Design review of a minibinder against a DUF7716 protein

The target is a DUF7716 domain-containing protein from Cystobacterineae, possibly a single domain of it.

Target sequence: MSAEKFESLGQVLLAVDEDRTYGFALYMRDGPPWLESTECMFLERDVYSGDLPEAAANNGLRYILSGSHVFQVVNNARLQRPDVGVSGLVEALSFYFRNDAFILF

Starting binder sequence: RNELSIIDENGFTARIVYKPEVRQLKISFDNPFGQTVLPHNVIVIDEDFDPQEAFDEFLEDVAKTGDPELIRLADEFAAAFAAAGGDDLLINR

Predicted structure:
């Protein structure tokens, strides 16, 4: 947290972890379209507060999806296609954001 | 009817909705600022799908948080789901 930096969306999706879900969220400048290289921050957040984490606020980012969303989207995509690549994960996340539902490959 | 929701004393929304266009059931808790705290989506594969099973899986996820306010909301939501007719409410008509 103390050296919070931009990550690429691809890095965040490849690094998903079931322990980084409930208290985390994904922050980006804009909604889709996204690329693997799209800058984002995946940060701890207070679920009882609507406040942006300091790093997100300082960089003009907004809440996109909870950490639980990100984990479940990636997990579901991999269950459907065990060899799904990062571009497929970005597509799955974009679909979920737009439709509030999992993509079906 | 494809949706049930309640709001607790803290402004948290508990919602279950079936989306026929994508054949998916979504269950979630959202905070009063429009951010999802816990999502749960289930792809409906066939007509034998049981919304109660998806609902019970969601309740297990809530329990794993250990958060007493979310657990209280889950108890209220479970009562509302049962009172509304449960699985008849959504897709097992």
């Amino acid at each position: 947290m103390s050296a919070e930096k931009f990550e690429s969306l691809g890095q965040v999706l490849l690094a998903v972890d079931e322990d980084r879900t409930y208290g985390f969220a994904l922050y980006m400048r804009d909604g889709p379209p996204w690329l693997e290289s799209t800058e984002c921050m995946f940060l701890e957040r207070d679920v009882y507060s609507g406040d942006l984490p300091e790093a997100a606020a300082n960089n003009g980012l907004r809440y996109i999806l909870s950490g639980s969303h990100v984990f479940q989207v990636v997990n579901n995509a991999r269950l459907q296609r065990p060899d799904v690549g990062v571009s497929g994960l970005v597509e799955a996340l974009s679909f979920y954001f737009r439709n509030d539902a999992f993509i079906l490959f | 009817r494809n949706e049930l929701s309640i709001i607790d004393e803290n402004g948290f929304t508990a919602r279950i909705v079936y989306k026929p266009e994508v054949r998916q059931l979504k269950i979630s808790f959202d905070n009063p600022f429009g951010q999802t705290v816990l999502p749960h989506n289930v792809i409906v594969i066939d007509e034998d799908f049981d919304p109660q099973e998806a609902f019970d899986e969601f309740l297990e996820d809530v329990a794993k948080t250990g958060d007493p306010e979310l657990i209280r909301l889950a108890d209220e939501f479970a009562a509302a789901f049962a009172a509304a007719g449960g699985d008849d409410l959504l897709i097992n008509r």

Every structure and outcome here was computed, and none was measured.

Round 1 introduced K19→F and T36→F into the starting binder, the first incumbent. K19 had formed a salt bridge and a backbone hydrogen bond with target D100, while T36 lay against target H69 and bonded through its backbone to target R45 and Y63. The pair was predicted to weaken binding greatly. F36 kept the threonine's contacts, but F19 only grazed D100. The lost charge pair or the extra bulk at position 36 could have been responsible.

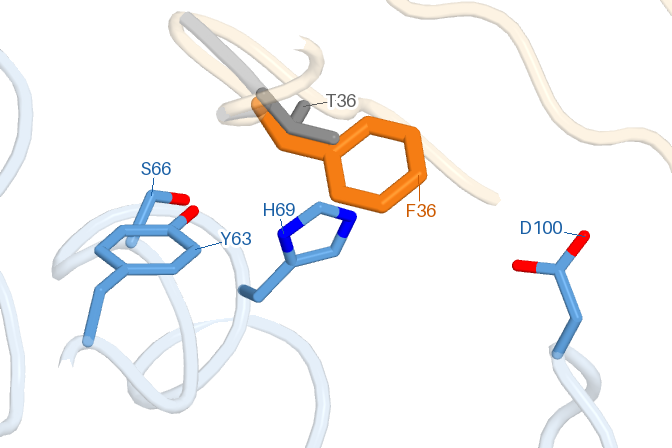
T36→F near target Y63, S66, H69 and D100, with the old side chain in gray, the new one in orange and target residues in blue. In every panel, a dashed line is a polar contact in that particular model; only those that persist from model to model count as bonds in the text.

Round 2 combined F12→D and V37→L. Binder F12 had rested on target Y48, and V37 on target Y22 and V47. The mutations were predicted to be tolerated, without displacing the incumbent. D12 made no lasting contact and L37 retained only V47, suggesting that neither lost contact was essential.

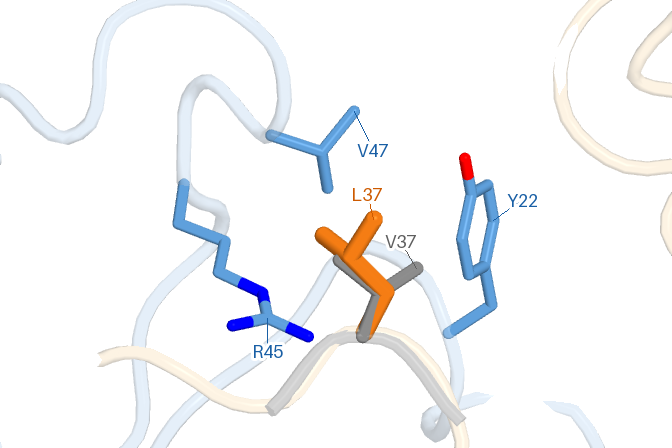
V37→L with target Y22, R45 and V47.

In round 3, K19→E reversed the charge facing target D100, and E69→Q altered a binder helix residue that had brushed target Y48. The modelled interface deteriorated. Q69 settled against Y48, but E19 lost hold of the target, plausibly because it and D100 were both negatively charged.

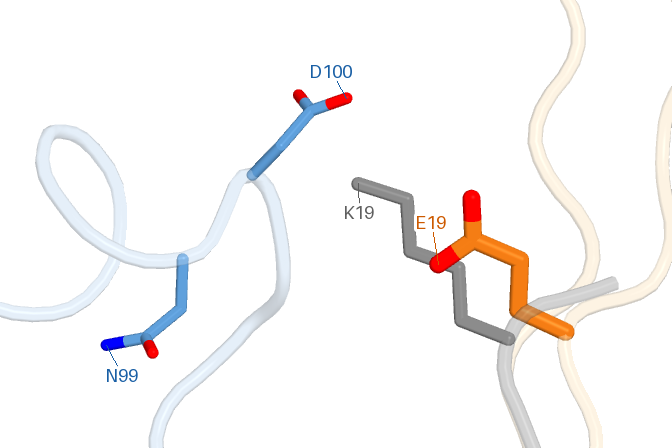
K19→E with target N99 and D100.

Round 4 paired K19→L, at the salt bridge to target D100, with N41→Q. Binder N41 had hydrogen-bonded to target Y96 and lain against both that ring and target F102. Predicted binding was essentially unchanged, and the incumbent stayed. L19 hardly reached D100, while Q41 kept the asparagine's contacts and added hydrogen bonds to the D100 backbone and, through its own backbone, to target Q72. These may have offset the missing salt bridge.

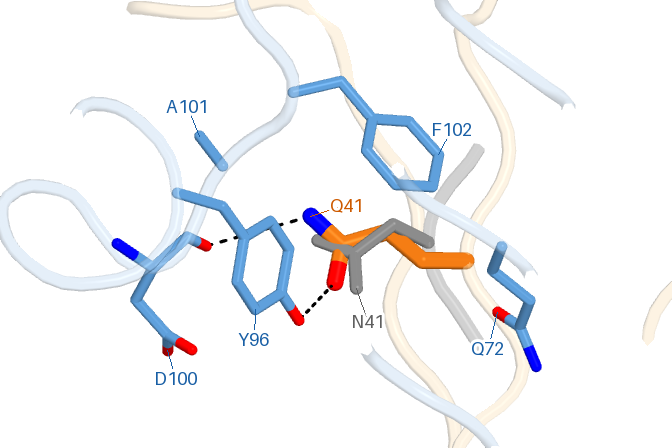
N41→Q with target Q72, Y96, D100 and F102.

The mutations in round 5 were F33→S and P39→Y. Binder F33 had covered target S49 and G50, and P39 had sat against target S68 and H69 with a backbone hydrogen bond to Q72. This design underperformed in silico. S33 traded its packing for a hydrogen bond to the S49 backbone. Y39 reached target Y96, but binder T36 lost its bond to target Y63 and binder V37 left target Y22. The tyrosine may have unsettled its neighbours, or the loop may have missed the phenyl ring.

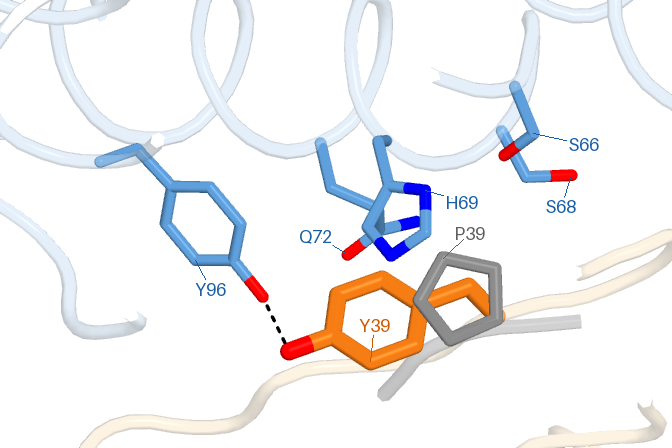
P39→Y with target S68, H69, Q72 and Y96.

Round 6 tried K19→H, again opposite target D100, and E69→L at the fringe of target Y48. The modelled interface held about level, leaving the incumbent in place. H19 hydrogen-bonded to D100 and L69 leaned on Y48, although binder L38 and D67 each lost some packing. A hydrogen-bond donor seemed a workable substitute for the lysine in this combination.

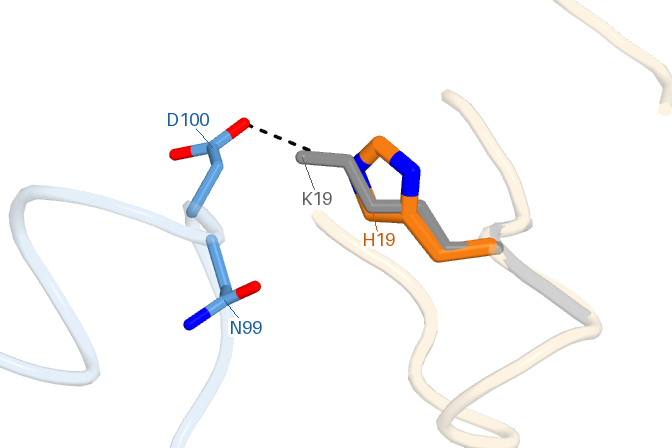
K19→H with target N99 and D100.

Round 7 brought Q24→E and D67→E. Binder Q24 had touched target A101 and F102 and bonded to the F102 backbone, while D67 hydrogen-bonded to target Y22 and Y48. Together they were predicted to be damaging. E67 kept both tyrosine bonds, but E24 no longer lay against F102, and binder K19 lost its bond to the target D100 backbone. Extra negative charge near D100 was one possible cause.

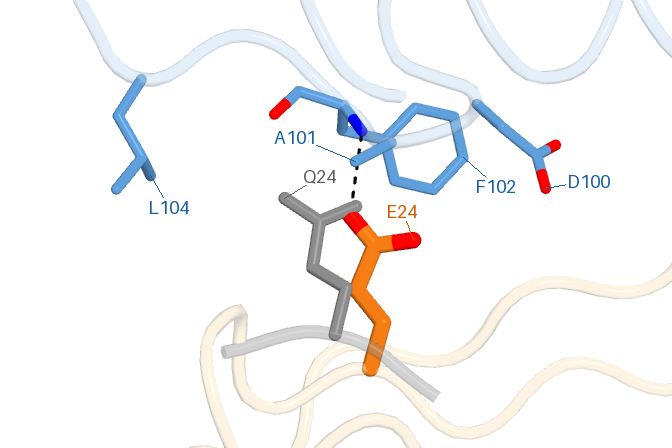
Q24→E with target D100, A101, F102 and L104.

In round 8, F12→R replaced a ring lying on target Y48, and D67→T replaced the carboxylate bridging target Y22 and Y48. The modelled interface deteriorated sharply, and the binder shifted position. R12 only skimmed Y48, T67 touched it but made neither hydrogen bond, and binder K19 lost its salt bridge. Since F12→D had been tolerated, the broken tyrosine bridge was the likelier cause, though the arginine could have contributed.

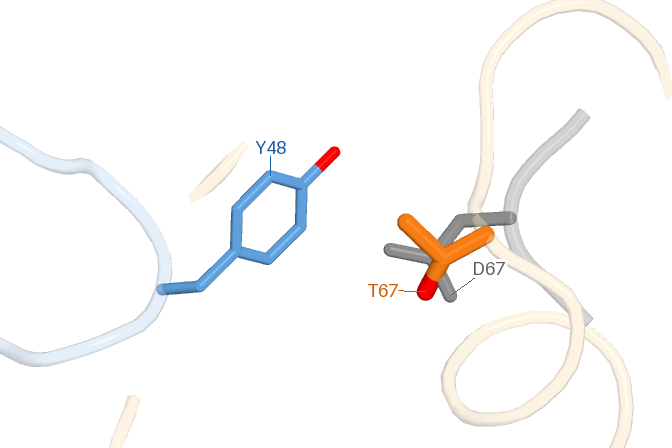
D67→T beside target Y48, with the old binder overlaid on the new pose.

Round 9 made F12→E, next to target Y48, and T36→S, where the binder's threonine had met target H69. A large loss of binding was predicted. E12 had little contact with Y48. S36 kept the backbone bonds to target R45 and Y63 but left H69, as did binder P39. An acidic residue at position 12 had been accepted before, so suspicion fell on the loss of the threonine's methyl group.

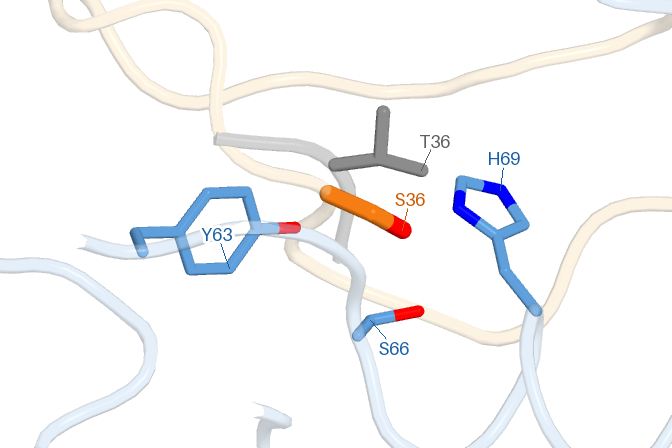
T36→S with target Y63, S66 and H69.

Round 10 changed two adjacent binder strand residues, P39→T and H40→N. The proline had contacted target S68, H69 and Q72, whereas the histidine only brushed Q72. The pair was predicted to strengthen binding, and both mutations entered the new incumbent. T39 stayed against S68 and H69, with its backbone now bonded to S68 instead of Q72, and N40 remained peripheral. Binder T36 also gained contact with target S66. Threonine suits strands and has the backbone NH that proline lacks, which may explain the gain, although neither mutation was tested alone.

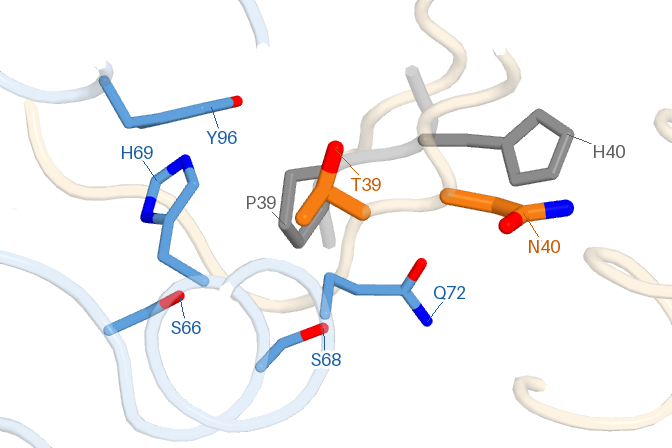
P39→T and H40→N with target S66, S68, H69 and Q72.

Round 11 applied K19→F and L38→R to this incumbent, replacing the lysine paired with target D100 and a leucine resting on target Y22. The result underperformed badly in silico. F19 again scarcely met D100, and R38 made only glancing contact with target T21, Y22 and S68. Giving up a charge pair and a hydrophobic contact together probably cost too much.

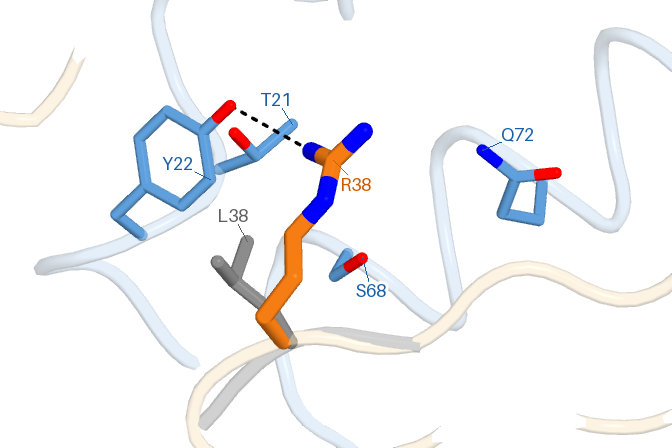
L38→R with target T21, Y22 and S68.

For round 12 the mutations were K26→R and L38→S. Binder K26 had lain against target D100 in a second salt bridge, and L38 against target Y22. They were predicted to weaken binding. R26 preserved the salt bridge without the packing, while S38 lost Y22 altogether. As the charge survived, the missing leucine seemed the more likely explanation.

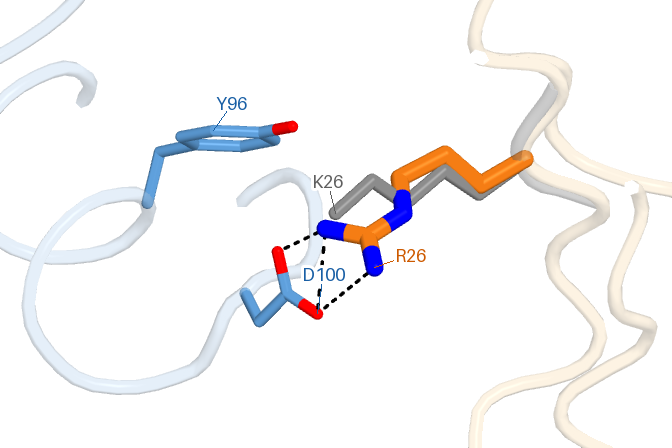
K26→R with target Y96 and D100.

Round 13 combined L38→N, at the target Y22 contact, with E69→Y, where the binder's glutamate had lightly touched target Y48. The modelled interface deteriorated. Y69 lay against Y48, but binder D67 lost its packing there, and N38 made little contact with Y22. A polar amide was probably a poor replacement for leucine beside an aromatic ring.

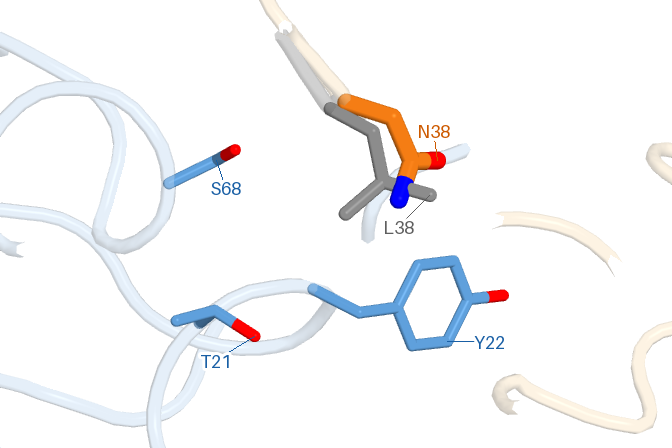
L38→N with target T21, Y22 and S68.

Round 14 tested F33→V and L38→F. In the incumbent, F33 had spanned target Y48, S49 and G50, and L38 had met target Y22. The combination was predicted to be very damaging. F38 still touched Y22, but V33 fell almost out of reach of its loop. Valine was probably too short, although a poor fit of the larger ring at position 38 could not be excluded.

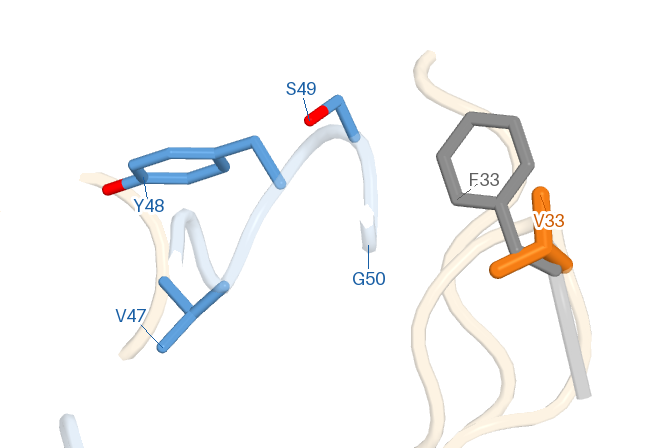
F33→V with target Y48, S49 and G50.

In round 15, F33→K replaced the ring over target Y48, S49 and G50, and Q35→E changed a residue lying on target Y63. The incumbent outperformed this design in silico. E35 kept Y63 and gained a salt bridge with target R45, but K33 retained only G50. The new charge pair apparently did not make up for the lost aromatic surface.

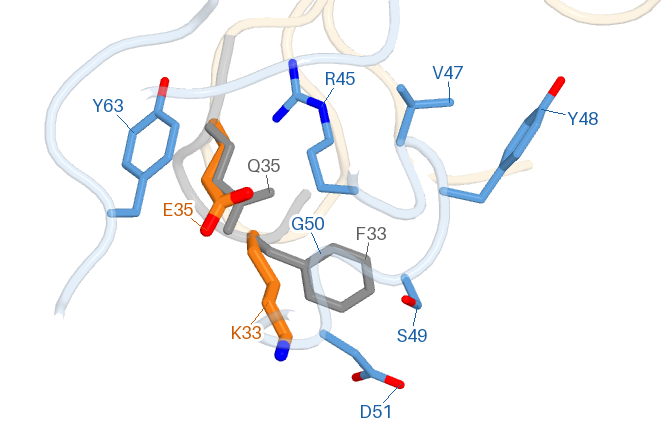
F33→K and Q35→E with target R45, Y48, S49, G50 and Y63.

Round 16 introduced F12→L and T36→L. Binder F12 had been touching target V47 and Y48, and T36 target S66 and H69. Predicted binding weakened severely. L12 kept only Y48 and L36 kept all the threonine's contacts, while binder T39 lost H69. These small changes did not explain so large a drop, but smaller and larger replacements for T36 had all accompanied steep losses, suggesting a need for its particular shape.

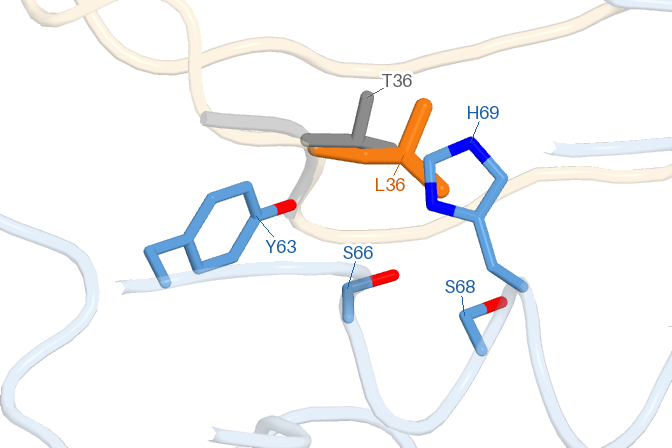
T36→L with target Y63, S66, S68 and H69.

Round 17 paired K26→F, at a salt bridge to target D100, with G34→L, at a binder loop glycine just touching target Y63. The design underperformed by a wide margin in silico. The binder could not be placed reliably, so no new contacts could be assigned. Loss of the charge pair or of a backbone shape requiring glycine might have been the cause.

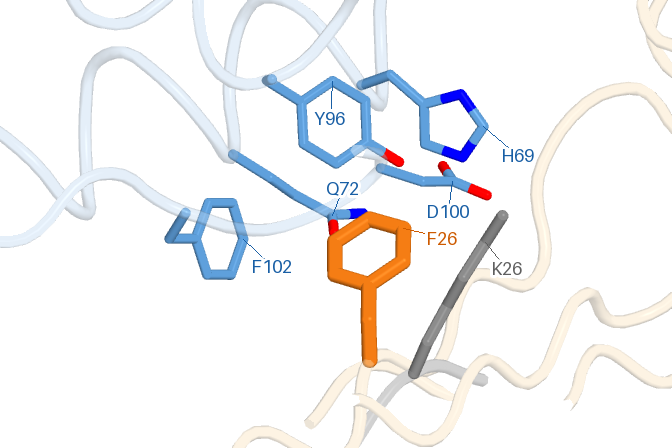
K26→F with target H69, Q72, Y96, D100 and F102.

Round 18 made P20→E and N41→Q. Binder P20 had no lasting contact with the target, while N41 had engaged target Y96 and F102. The pair was predicted to be advantageous and became the incumbent. E20 also stayed clear of the target. Q41 kept the asparagine's contacts and added a backbone hydrogen bond to target Q72, restoring a link lost in round 10. That bond was a plausible source of the gain, but an indirect effect of E20 remained possible.

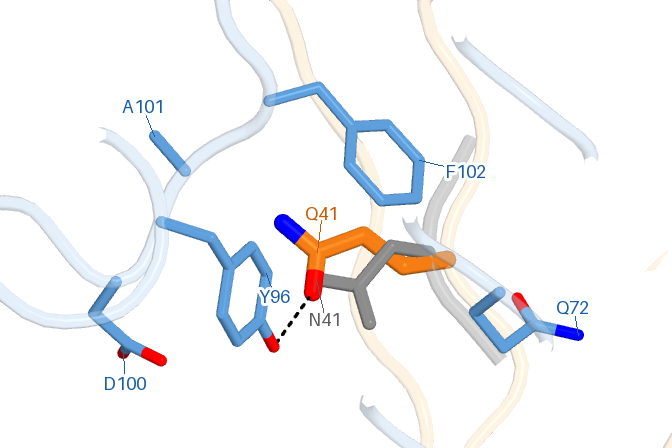
N41→Q with target Q72, Y96, D100 and F102.

The round 18 design was the best overall, carrying P20→E, P39→T, H40→N and N41→Q. It far outperformed the starting binder in silico, and its interface was predicted with confidence.

Final binder sequence: RNELSIIDENGFTARIVYKEEVRQLKISFDNPFGQTVLTNQVIVIDEDFDPQEAFDEFLEDVAKTGDPELIRLADEFAAAFAAAGGDDLLINR

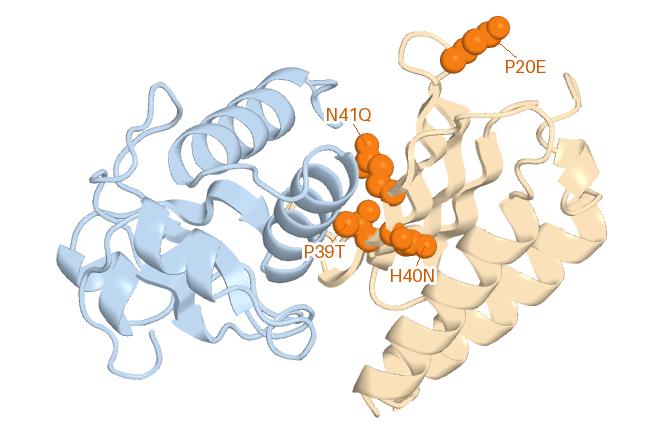
The final complex, with the target in pale blue, the binder in pale orange and side chains that differ from the start as orange spheres.

With mutations always made in pairs, preferences at single positions remain inferences. The predictions favor a binder whose residues 36 to 43 run along the target and form backbone hydrogen bonds to its R45, Y63, S68 and Q72. Within that stretch they favor threonines at 36 and 39 against target H69, leucine at 38 against target Y22, and glutamine at 41 against target Y96 and F102. Binder I43, against target F102 and L104, was never varied.

On either side, the predictions favor phenylalanine at binder position 33 over the target's Y48 to G50 loop, aspartate at 67 bonded to target Y48, and neutral glutamine at 24 beside target F102. Target D100 appears best served by the binder's lysines at 19 and 26, although histidine or leucine at 19 was tolerated in particular pairings. Binder positions 12, 37 and 69 showed some latitude. The changes to avoid, on these predictions, are replacing T36 or F33, putting polar residues at 38, placing acidic or phenyl side chains opposite target D100, and replacing G34 together with K26.